Engineer: The target is a DUF1934 domain-containing protein from Prevotellamassilia: MKKIKIESSLLTHTEHGEERIENQTEGHCEVGEHGVRLTFDELEENRHTVWVIADGLAECRRSGDVTSRFVFVPQRMLEAPYVIHGQTLPMQLYTHALSLKLSPKGGRCEIRYTLLQGGQAVADNHLELRFTFL

The starting binder is a nanobody: QVQLQESGGGLVQAGGSLRLSCAASGSSISNQIVGWYRQAPGKQREFVAISFGSTTNYAGSVKGRFTISRDNAKNTVYLQMNSLEPEDTAVYYCNVVVRGRSYWGQGTQVTVSA

Here is the predicted structure of the unmutated complex.
């Protein structure tokens, strides 16, 4: 398990316009047989995040004030509910594209996906996630 | 930092109506999960209403009587409470989730007399 710097950039388009959200933090990376596992905490958000990223598949689990499990499989629509204070908010997630590039110094993941409620698109997202071994 | 301030509580007779307001500052509520919860004396805080995008859910005990809404231009969440009953007596709390973190107001007292 190696210490990493993690940088993220989310470009999101909704009915209310476009927004870019950028964050950076530190965490840990495990390199496995089939991909990487990234683990980090965001103290200001009281949130713990685990990424498991492989070729053709990514999973993001978040816990804290909101619990969620997003599974990204290209060209698939999957359930992606939020749970908050005992209430489940049904959501769906459609993944357009997923890529992972690894190097000796770290890696980069890009995901393009759409969030839906009741089959209706509510956000179009482009996530870039970069990690660098420290 | 996100701050929430509820107002509009008070004493009302059974069958009456109140509208609660929750003014938010420090972040826009436009794309956020917003909700109302309540806590009666000696009881746990319980769910009342939640809104996110096109989804709106209510506790069974208030469905048809209460309506959650928002005014994005005023950055304010509302709870319209109609046909109030003594069992609705509680402190009402506004909740907003910003980037995965819950923020709460201080609460506003609603008292429904028979």
């Amino acid at each position: 398990m190696k210490k990493i710097k993690i940088e993220s950039s989310l470009l999101t388009h909704t009915e209310h316009g476009e927004e870019r959200i950028e964050n950076q933090t530190e965490g840990h990376c495990e390199v496995g047989e089939h991909g990487v596992r990234l683990t980090f905490d965001e103290l200001e958000e009281n949130r713990h995040t685990v990424w498991v990223i492989a070729d053709g598949l990514a999973e993001c689990r978040r816990s804290g004030d909101v619990t969620s499990r997003f599974v990204f499989v290209p060209q698939r629509m999957l359930e992606a509910p939020y749970v908050i204070h005992g209430q489940t908010l049904p959501m769906q997630l459609y993944t357009h594209a997923l890529s992972l590039k690894l190097s000796p110094k770290g890696g980069r993941c890009e995901i393009r996906y759409t969030l839906l409620q009741g089959g209706q698109a509510v956000a179009d997202n482009h996530l870039e996630l970069r990690f660098t071994f420290l | 930092q996100v701050q929430l301030q509820e107002s509009g509580g008070g004493l009302v007779q059974a069958g009456g109506s109140l509208r609660l307001s929750c003014a938010a500052s420090g972040s826009s509520i436009s794309n956020q999960i917003v909700g109302w919860y309540r806590q009666a004396p000696g009881k746990q805080r319980e769910f009342v209403a939640i809104s996110f995008g096109s989804t709106t859910n209510y506790a069974g005990s208030v469905k048809g009587r209460f309506t959650i809404s928002r005014d994005n231009a005023k950055n304010t969440v509302y709870l319209q409470m109609n046909s109030l009953e003594p069992e609705d007596t509680a402190v009402y709390y506004c909740n907003v989730v910003v980037r995965g973190r819950s923020y709460w107001g201080q609460g506003t007292q609603v008292t429904v007399s028979a």

Where do they meet?

Analyst: Mostly on the target's strands and loops. Binder Ile33, Ile50, Phe52 and Val97 cover a hydrophobic patch of target Tyr82, Ile84, Leu89 and Met91. CDR1 meets target His16, CDR2 hydrogen-bonds to Gln117, and CDR3 reaches Glu44, Glu45, Arg47 and Asp65. The framework touches target His85 and Gln87. Numbering is sequential along each chain, not an antibody scheme. Every structure and binding outcome here is predicted from a modeled interface, not measured.

Engineer: If the binder carries valine in place of Asn57 and histidine in place of Arg101, does binding get stronger?

Analyst: No, it is predicted to weaken greatly. In CDR2, Asn57 only grazes the target, while CDR3's Arg101 hydrogen-bonds to the backbone of target Glu44 and lies against Glu45. The variant has no reliable modeled pose, so neither change can be singled out.

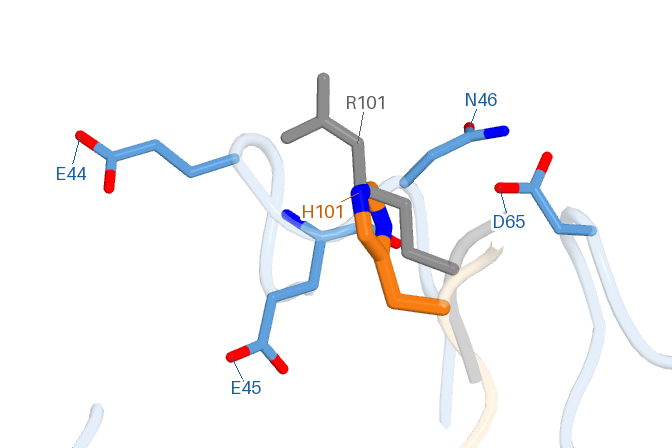
Histidine in place of binder Arg101 near target Glu44 and Glu45, with the old side chain gray, the new one orange and target residues blue. The close-ups each come from a single predicted structure, whose polar contacts are dashed; the description keeps to bonds found in a majority of the models.

Engineer: Does isoleucine in place of Ser30, with arginine in place of Ser54, damage the interface?

Analyst: No, predicted binding benefits, and this becomes the parent sequence. In CDR1, Ile30 rests on target His16 as serine does. In CDR2, Arg54 keeps the backbone bond to target Gln117, hydrogen-bonds to Gln120 and packs against Gln120 and Val122. Binder Ile33 also gains target Tyr82. Arginine's reach plausibly helps, though the changes share the credit.

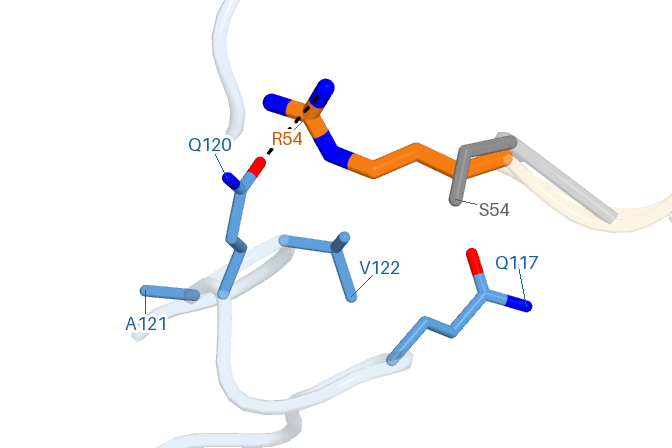
Arginine in place of binder Ser54, with target Gln117, Gln120 and Val122.

Engineer: What's the effect of proline in place of Thr55?

Analyst: Negative, and strongly so in the prediction. Thr55's hydrogen bond to target Gln117 becomes simple packing, and binder Phe52 and Arg54 lose their backbone bonds to that glutamine. Proline's rigid ring probably distorts CDR2.

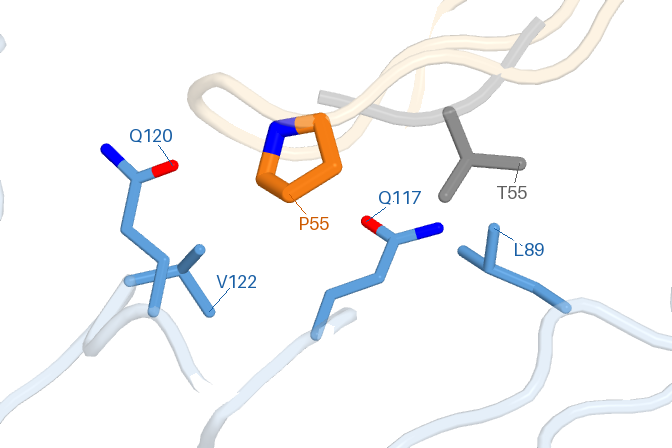
Proline in place of binder Thr55, with target Leu89 and Gln117.

Engineer: Should proline in place of Arg101 count as a gain of binding?

Analyst: No, it is predicted to lose a great deal. Proline still touches target Glu45 but cannot donate the hydrogen bond to Glu44's backbone. It also removes a positive charge beside two glutamates.

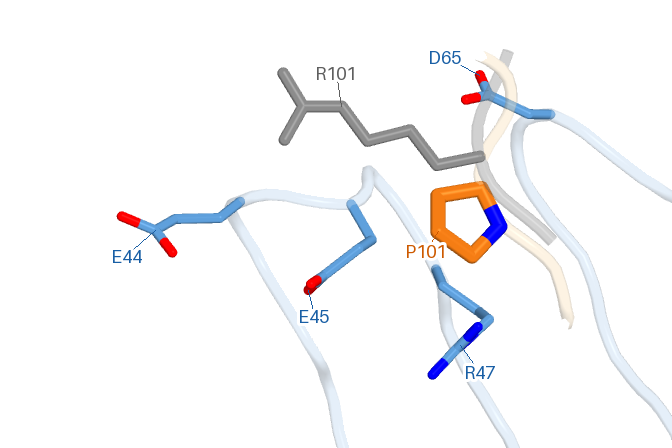
Proline in place of binder Arg101, with target Glu44 and Glu45.

Engineer: Would tyrosine in place of Arg101 strengthen binding?

Analyst: No, modeled binding weakens, though less than with proline. The ring spreads across target Glu45, Asn46 and Arg47, but the Glu44 bond goes. Broader packing apparently cannot replace arginine's bond and charge.

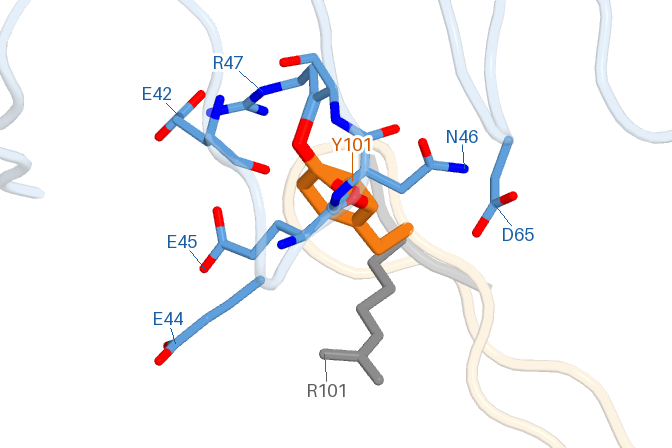
Tyrosine in place of binder Arg101, with target Glu44, Glu45, Asn46 and Arg47.

Engineer: Is the interface harmed by glutamine in place of Asn95 plus serine in place of Arg99?

Analyst: Yes, predicted binding suffers badly. In CDR3, position 95 skims target Ile84 and His85 either way. Ser99 keeps the backbone bond to target Arg47 and adds one to Arg62, while binder Phe52 loses target Leu89. These mixed shifts don't clearly explain so large a drop.

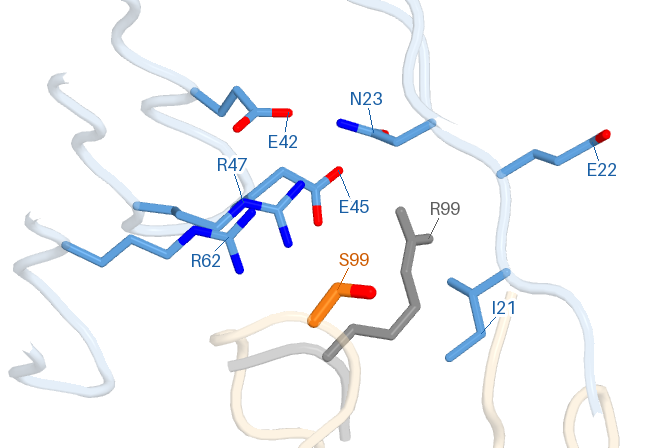
Serine in place of binder Arg99, with target Glu45, Arg47 and Arg62.

Engineer: What's the effect of arginine in place of Phe52 with valine in place of Thr55?

Analyst: Strongly negative, by prediction. Phe52 packs against target Tyr82, Leu89 and Met91. Arginine keeps Leu89 and hydrogen-bonds to Tyr82, but gives up Met91. Val55 touches target Gln117 without threonine's hydrogen bond, and Arg54's backbone bond there disappears. A charge on the hydrophobic patch may be costly, but the changes aren't separated.

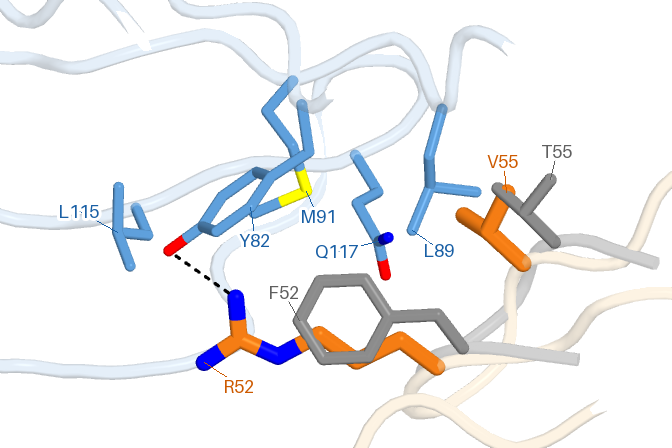
Arginine and valine in place of binder Phe52 and Thr55, with target Tyr82, Leu89, Met91 and Gln117.

Engineer: Is leucine in place of Ile30 a gain-of-binding variant?

Analyst: No, it loses predicted binding. Both isomers sit against target His16, so the contacts leave the difference unexplained.

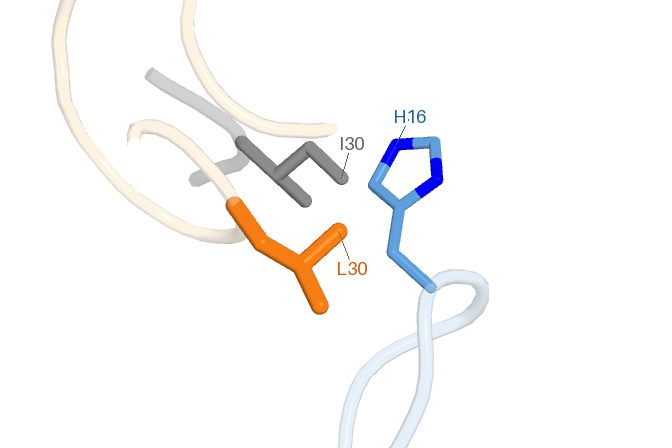
Leucine in place of binder Ile30, with target His16.

Engineer: With tryptophan in place of both Arg54 and Arg99, does binding get stronger?

Analyst: No, it is expected to weaken sharply. Trp54 still touches target Gln120 but loses Val122 and the hydrogen bonds to Gln117 and Gln120. Trp99 keeps the backbone bond to target Arg47 and adds packing with Leu10 and Ile21. Bulk seems a poor substitute for at least one of these arginines.

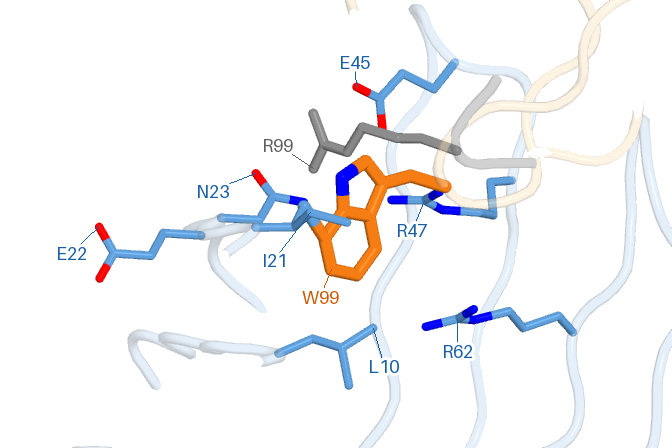
Tryptophan in place of binder Arg99, with target Leu10, Ile21 and Arg47.

Engineer: Do isoleucine in place of Phe52 and leucine in place of Arg54 damage the interface?

Analyst: Yes, modeled binding suffers heavily. Both keep their backbone bonds to target Gln117, but Ile52 loses Tyr82 and Met91, and Leu54 loses Gln120 and Val122. Both side chains probably reach too little of the surface.

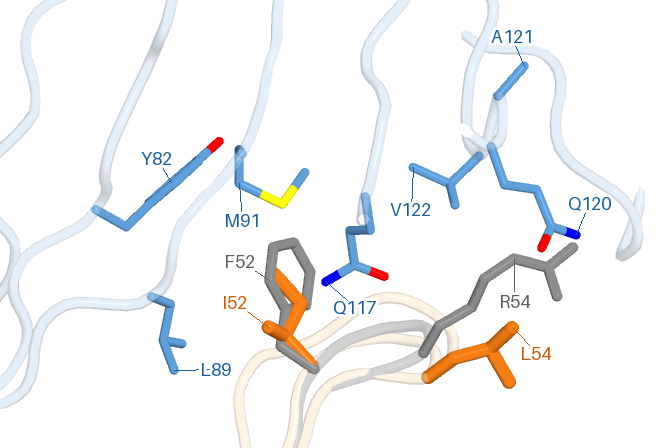
Isoleucine and leucine in place of binder Phe52 and Arg54, with target Tyr82, Met91, Gln120 and Val122.

Engineer: And the effect of isoleucine in place of Thr55?

Analyst: Positive, in the prediction, making this the parent sequence. Isoleucine trades the hydrogen bond to target Gln117 for packing against Leu89, Pro90 and Gln117. Extending the hydrophobic contact appears to outweigh both that bond and binder Ile33's lost contact with target Ile84.

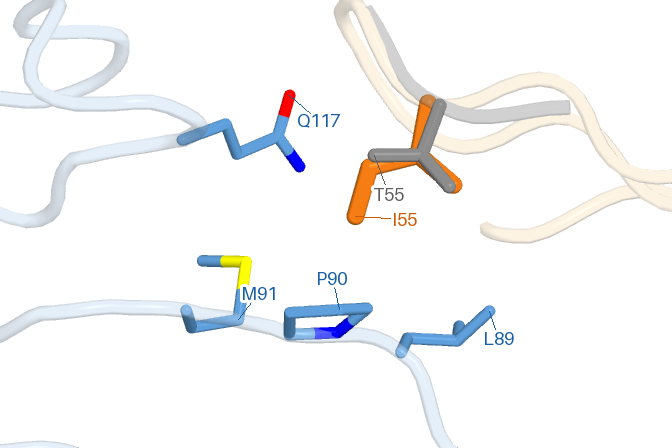
Isoleucine in place of binder Thr55, with target Leu89, Pro90 and Gln117.

Engineer: Does leucine in place of Asn31, with alanine in place of Gly100, count as a gain?

Analyst: No, it is a large predicted loss. In this parent, CDR1's Asn31 hydrogen-bonds to target Thr14, which leucine can only touch. In CDR3, Ala100 presses on target Val66, which glycine just brushes. Either the lost bond or a cramped loop could be responsible.

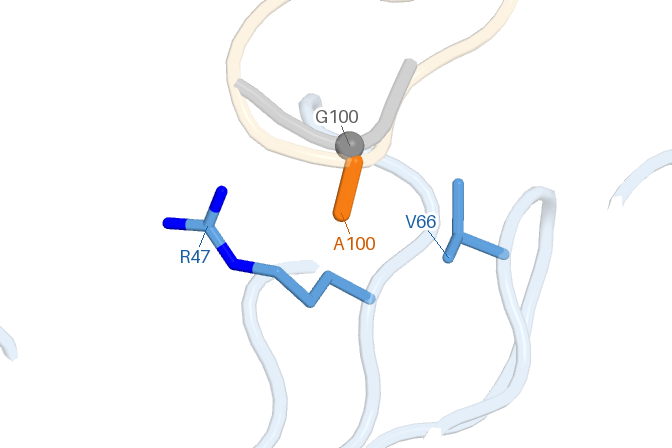
Alanine in place of binder Gly100, with target Arg47 and Val66.

Engineer: Would threonine in place of Ile50 and serine in place of Gly100 strengthen binding?

Analyst: No, predicted binding falls steeply. In CDR2, the smaller, polar threonine nearly loses Ile50's contact with target Leu89, and Ser100 makes only glancing contacts. Binder Phe52 loses target Tyr82, and Arg54 loses Val122 and its Gln117 bond. The hydrophobic cluster seems to loosen, through either change or both.

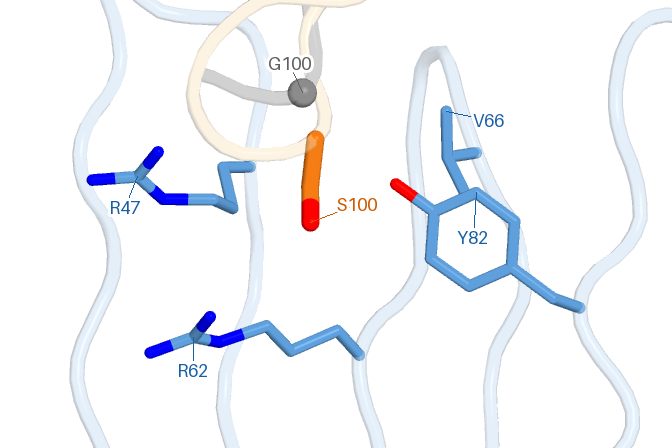
Serine in place of binder Gly100, with target Arg47, Arg62, Val66 and Tyr82.

Engineer: Does proline in place of Gly100 hurt the interface?

Analyst: Yes, severely, according to the model. Proline packs against target Arg47 and Arg62, but binder Arg99 loses its backbone bond to Arg47, and Val97 loses target Ile84. CDR3 may need glycine's small size or backbone freedom here.

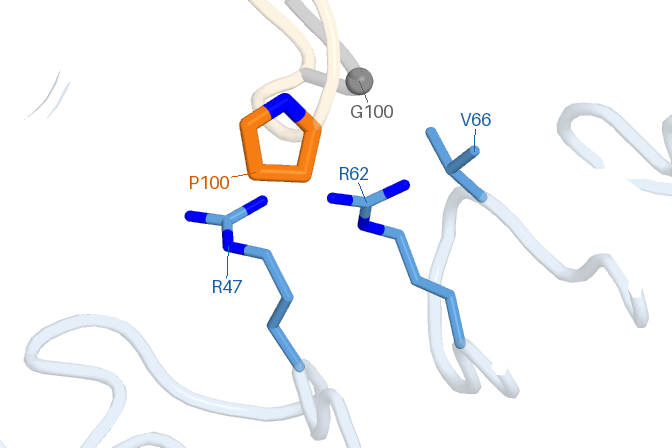
Proline in place of binder Gly100, with target Arg47, Arg62 and Val66.

Engineer: What's the effect of histidine in place of Ile55?

Analyst: Negative, as modeled. Histidine keeps target Pro90 but loses Leu89 and Gln117, and binder Arg54 slips off target Val122. A flat, polar ring probably fits here less well than isoleucine.

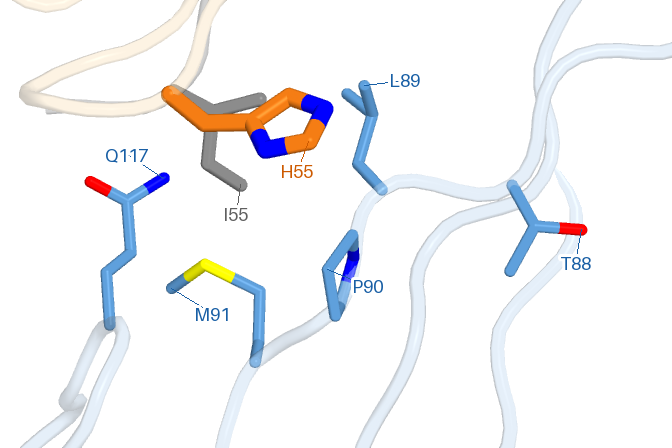
Histidine in place of binder Ile55, with target Leu89, Pro90 and Gln117.

Engineer: Should lysine in place of Arg99, with serine in place of Arg101, be considered a gain?

Analyst: No, it loses much predicted binding. In this parent, Arg99 packs against target Ile21, hydrogen-bonds to Asn23 and forms a salt bridge with Glu45. Lysine, despite its charge, keeps only the backbone bond to Arg47. Ser101 bonds to the backbone of target Glu45 instead of Glu44. Arginine's reach and branched tip probably matter at one or both positions.

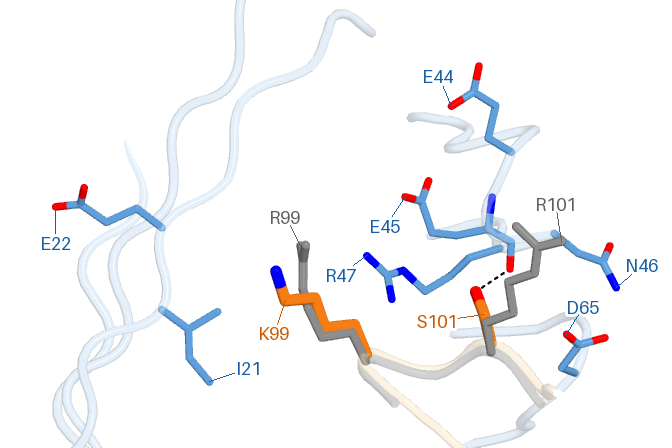
Lysine and serine in place of binder Arg99 and Arg101, with target Ile21, Glu44, Glu45 and Arg47.

Engineer: If the binder carries arginine in place of Ser102, does binding get stronger?

Analyst: No, it is predicted to become far weaker. This CDR3 serine nestles against target Asp65, bonding to it through the backbone, and hydrogen-bonds to His85. Arginine may be too large, but without a trustworthy pose that remains a guess.

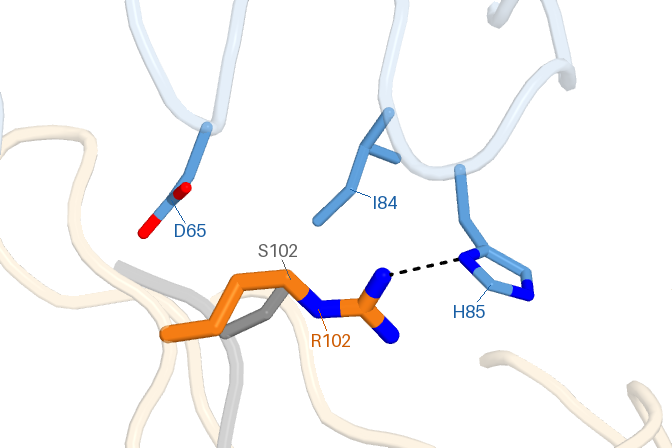
Arginine in place of binder Ser102, with target Asp65, Ile84 and His85.

Engineer: Does leucine in place of Asn31, with valine in place of Arg101, damage the interface?

Analyst: Yes, expected binding suffers greatly. The new residues still touch target Thr14 and Glu45, respectively, but the hydrogen bonds to Thr14 and Glu44's backbone vanish. Both losses may contribute, since neither side chain can hydrogen-bond.

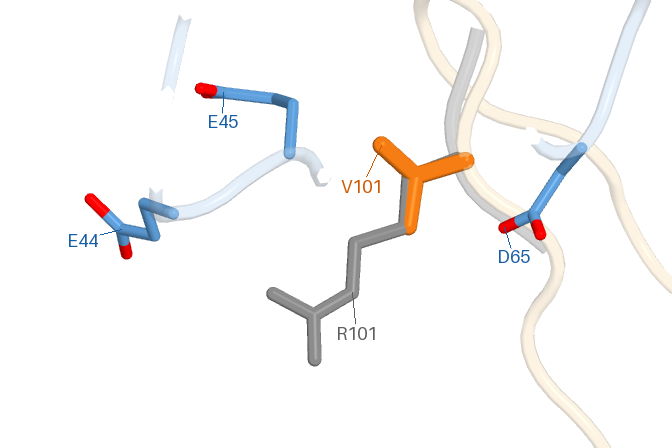
Valine in place of binder Arg101, with target Glu44, Glu45 and Asp65.

Engineer: Which design comes out best overall?

Analyst: The one carrying Ile30, Arg54 and Ile55, predicted to bind far better than the start. Its interface is modeled with confidence and also shows Arg54 forming a salt bridge with target Glu15. Its sequence is: QVQLQESGGGLVQAGGSLRLSCAASGSSIINQIVGWYRQAPGKQREFVAISFGRITNYAGSVKGRFTISRDNAKNTVYLQMNSLEPEDTAVYYCNVVVRGRSYWGQGTQVTVSA

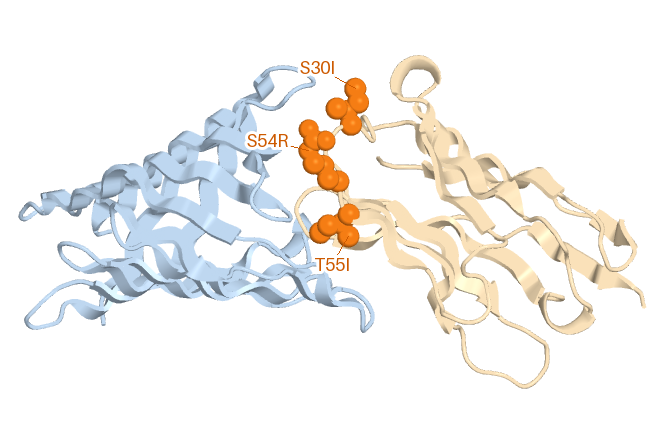
The final complex, with the target pale blue, the binder pale orange and side chains that differ from the start as orange spheres.

Engineer: So what does this target want from a binder?

Analyst: The predictions favor hydrophobic CDR2 side chains around target Leu89: isoleucine at binder positions 50 and 55, and phenylalanine at 52, which also reaches target Tyr82 and Met91. Beside them, they favor arginine at 54 and intact backbone bonds to target Gln117.

In CDR3, they favor arginines at 99 and 101 facing target Glu44 and Glu45, glycine between them, and a small hydrogen-bonding serine at 102. In CDR1, they prefer isoleucine to leucine against target His16, and asparagine at 31 for Thr14. The support for positions 31, 50, 52, 54 and 99 comes only from paired changes, so it is less certain.

They argue against proline at 55, 100 or 101, a long side chain at 102, polar replacements on the hydrophobic patch, and trading the arginines' polar contacts for packing alone.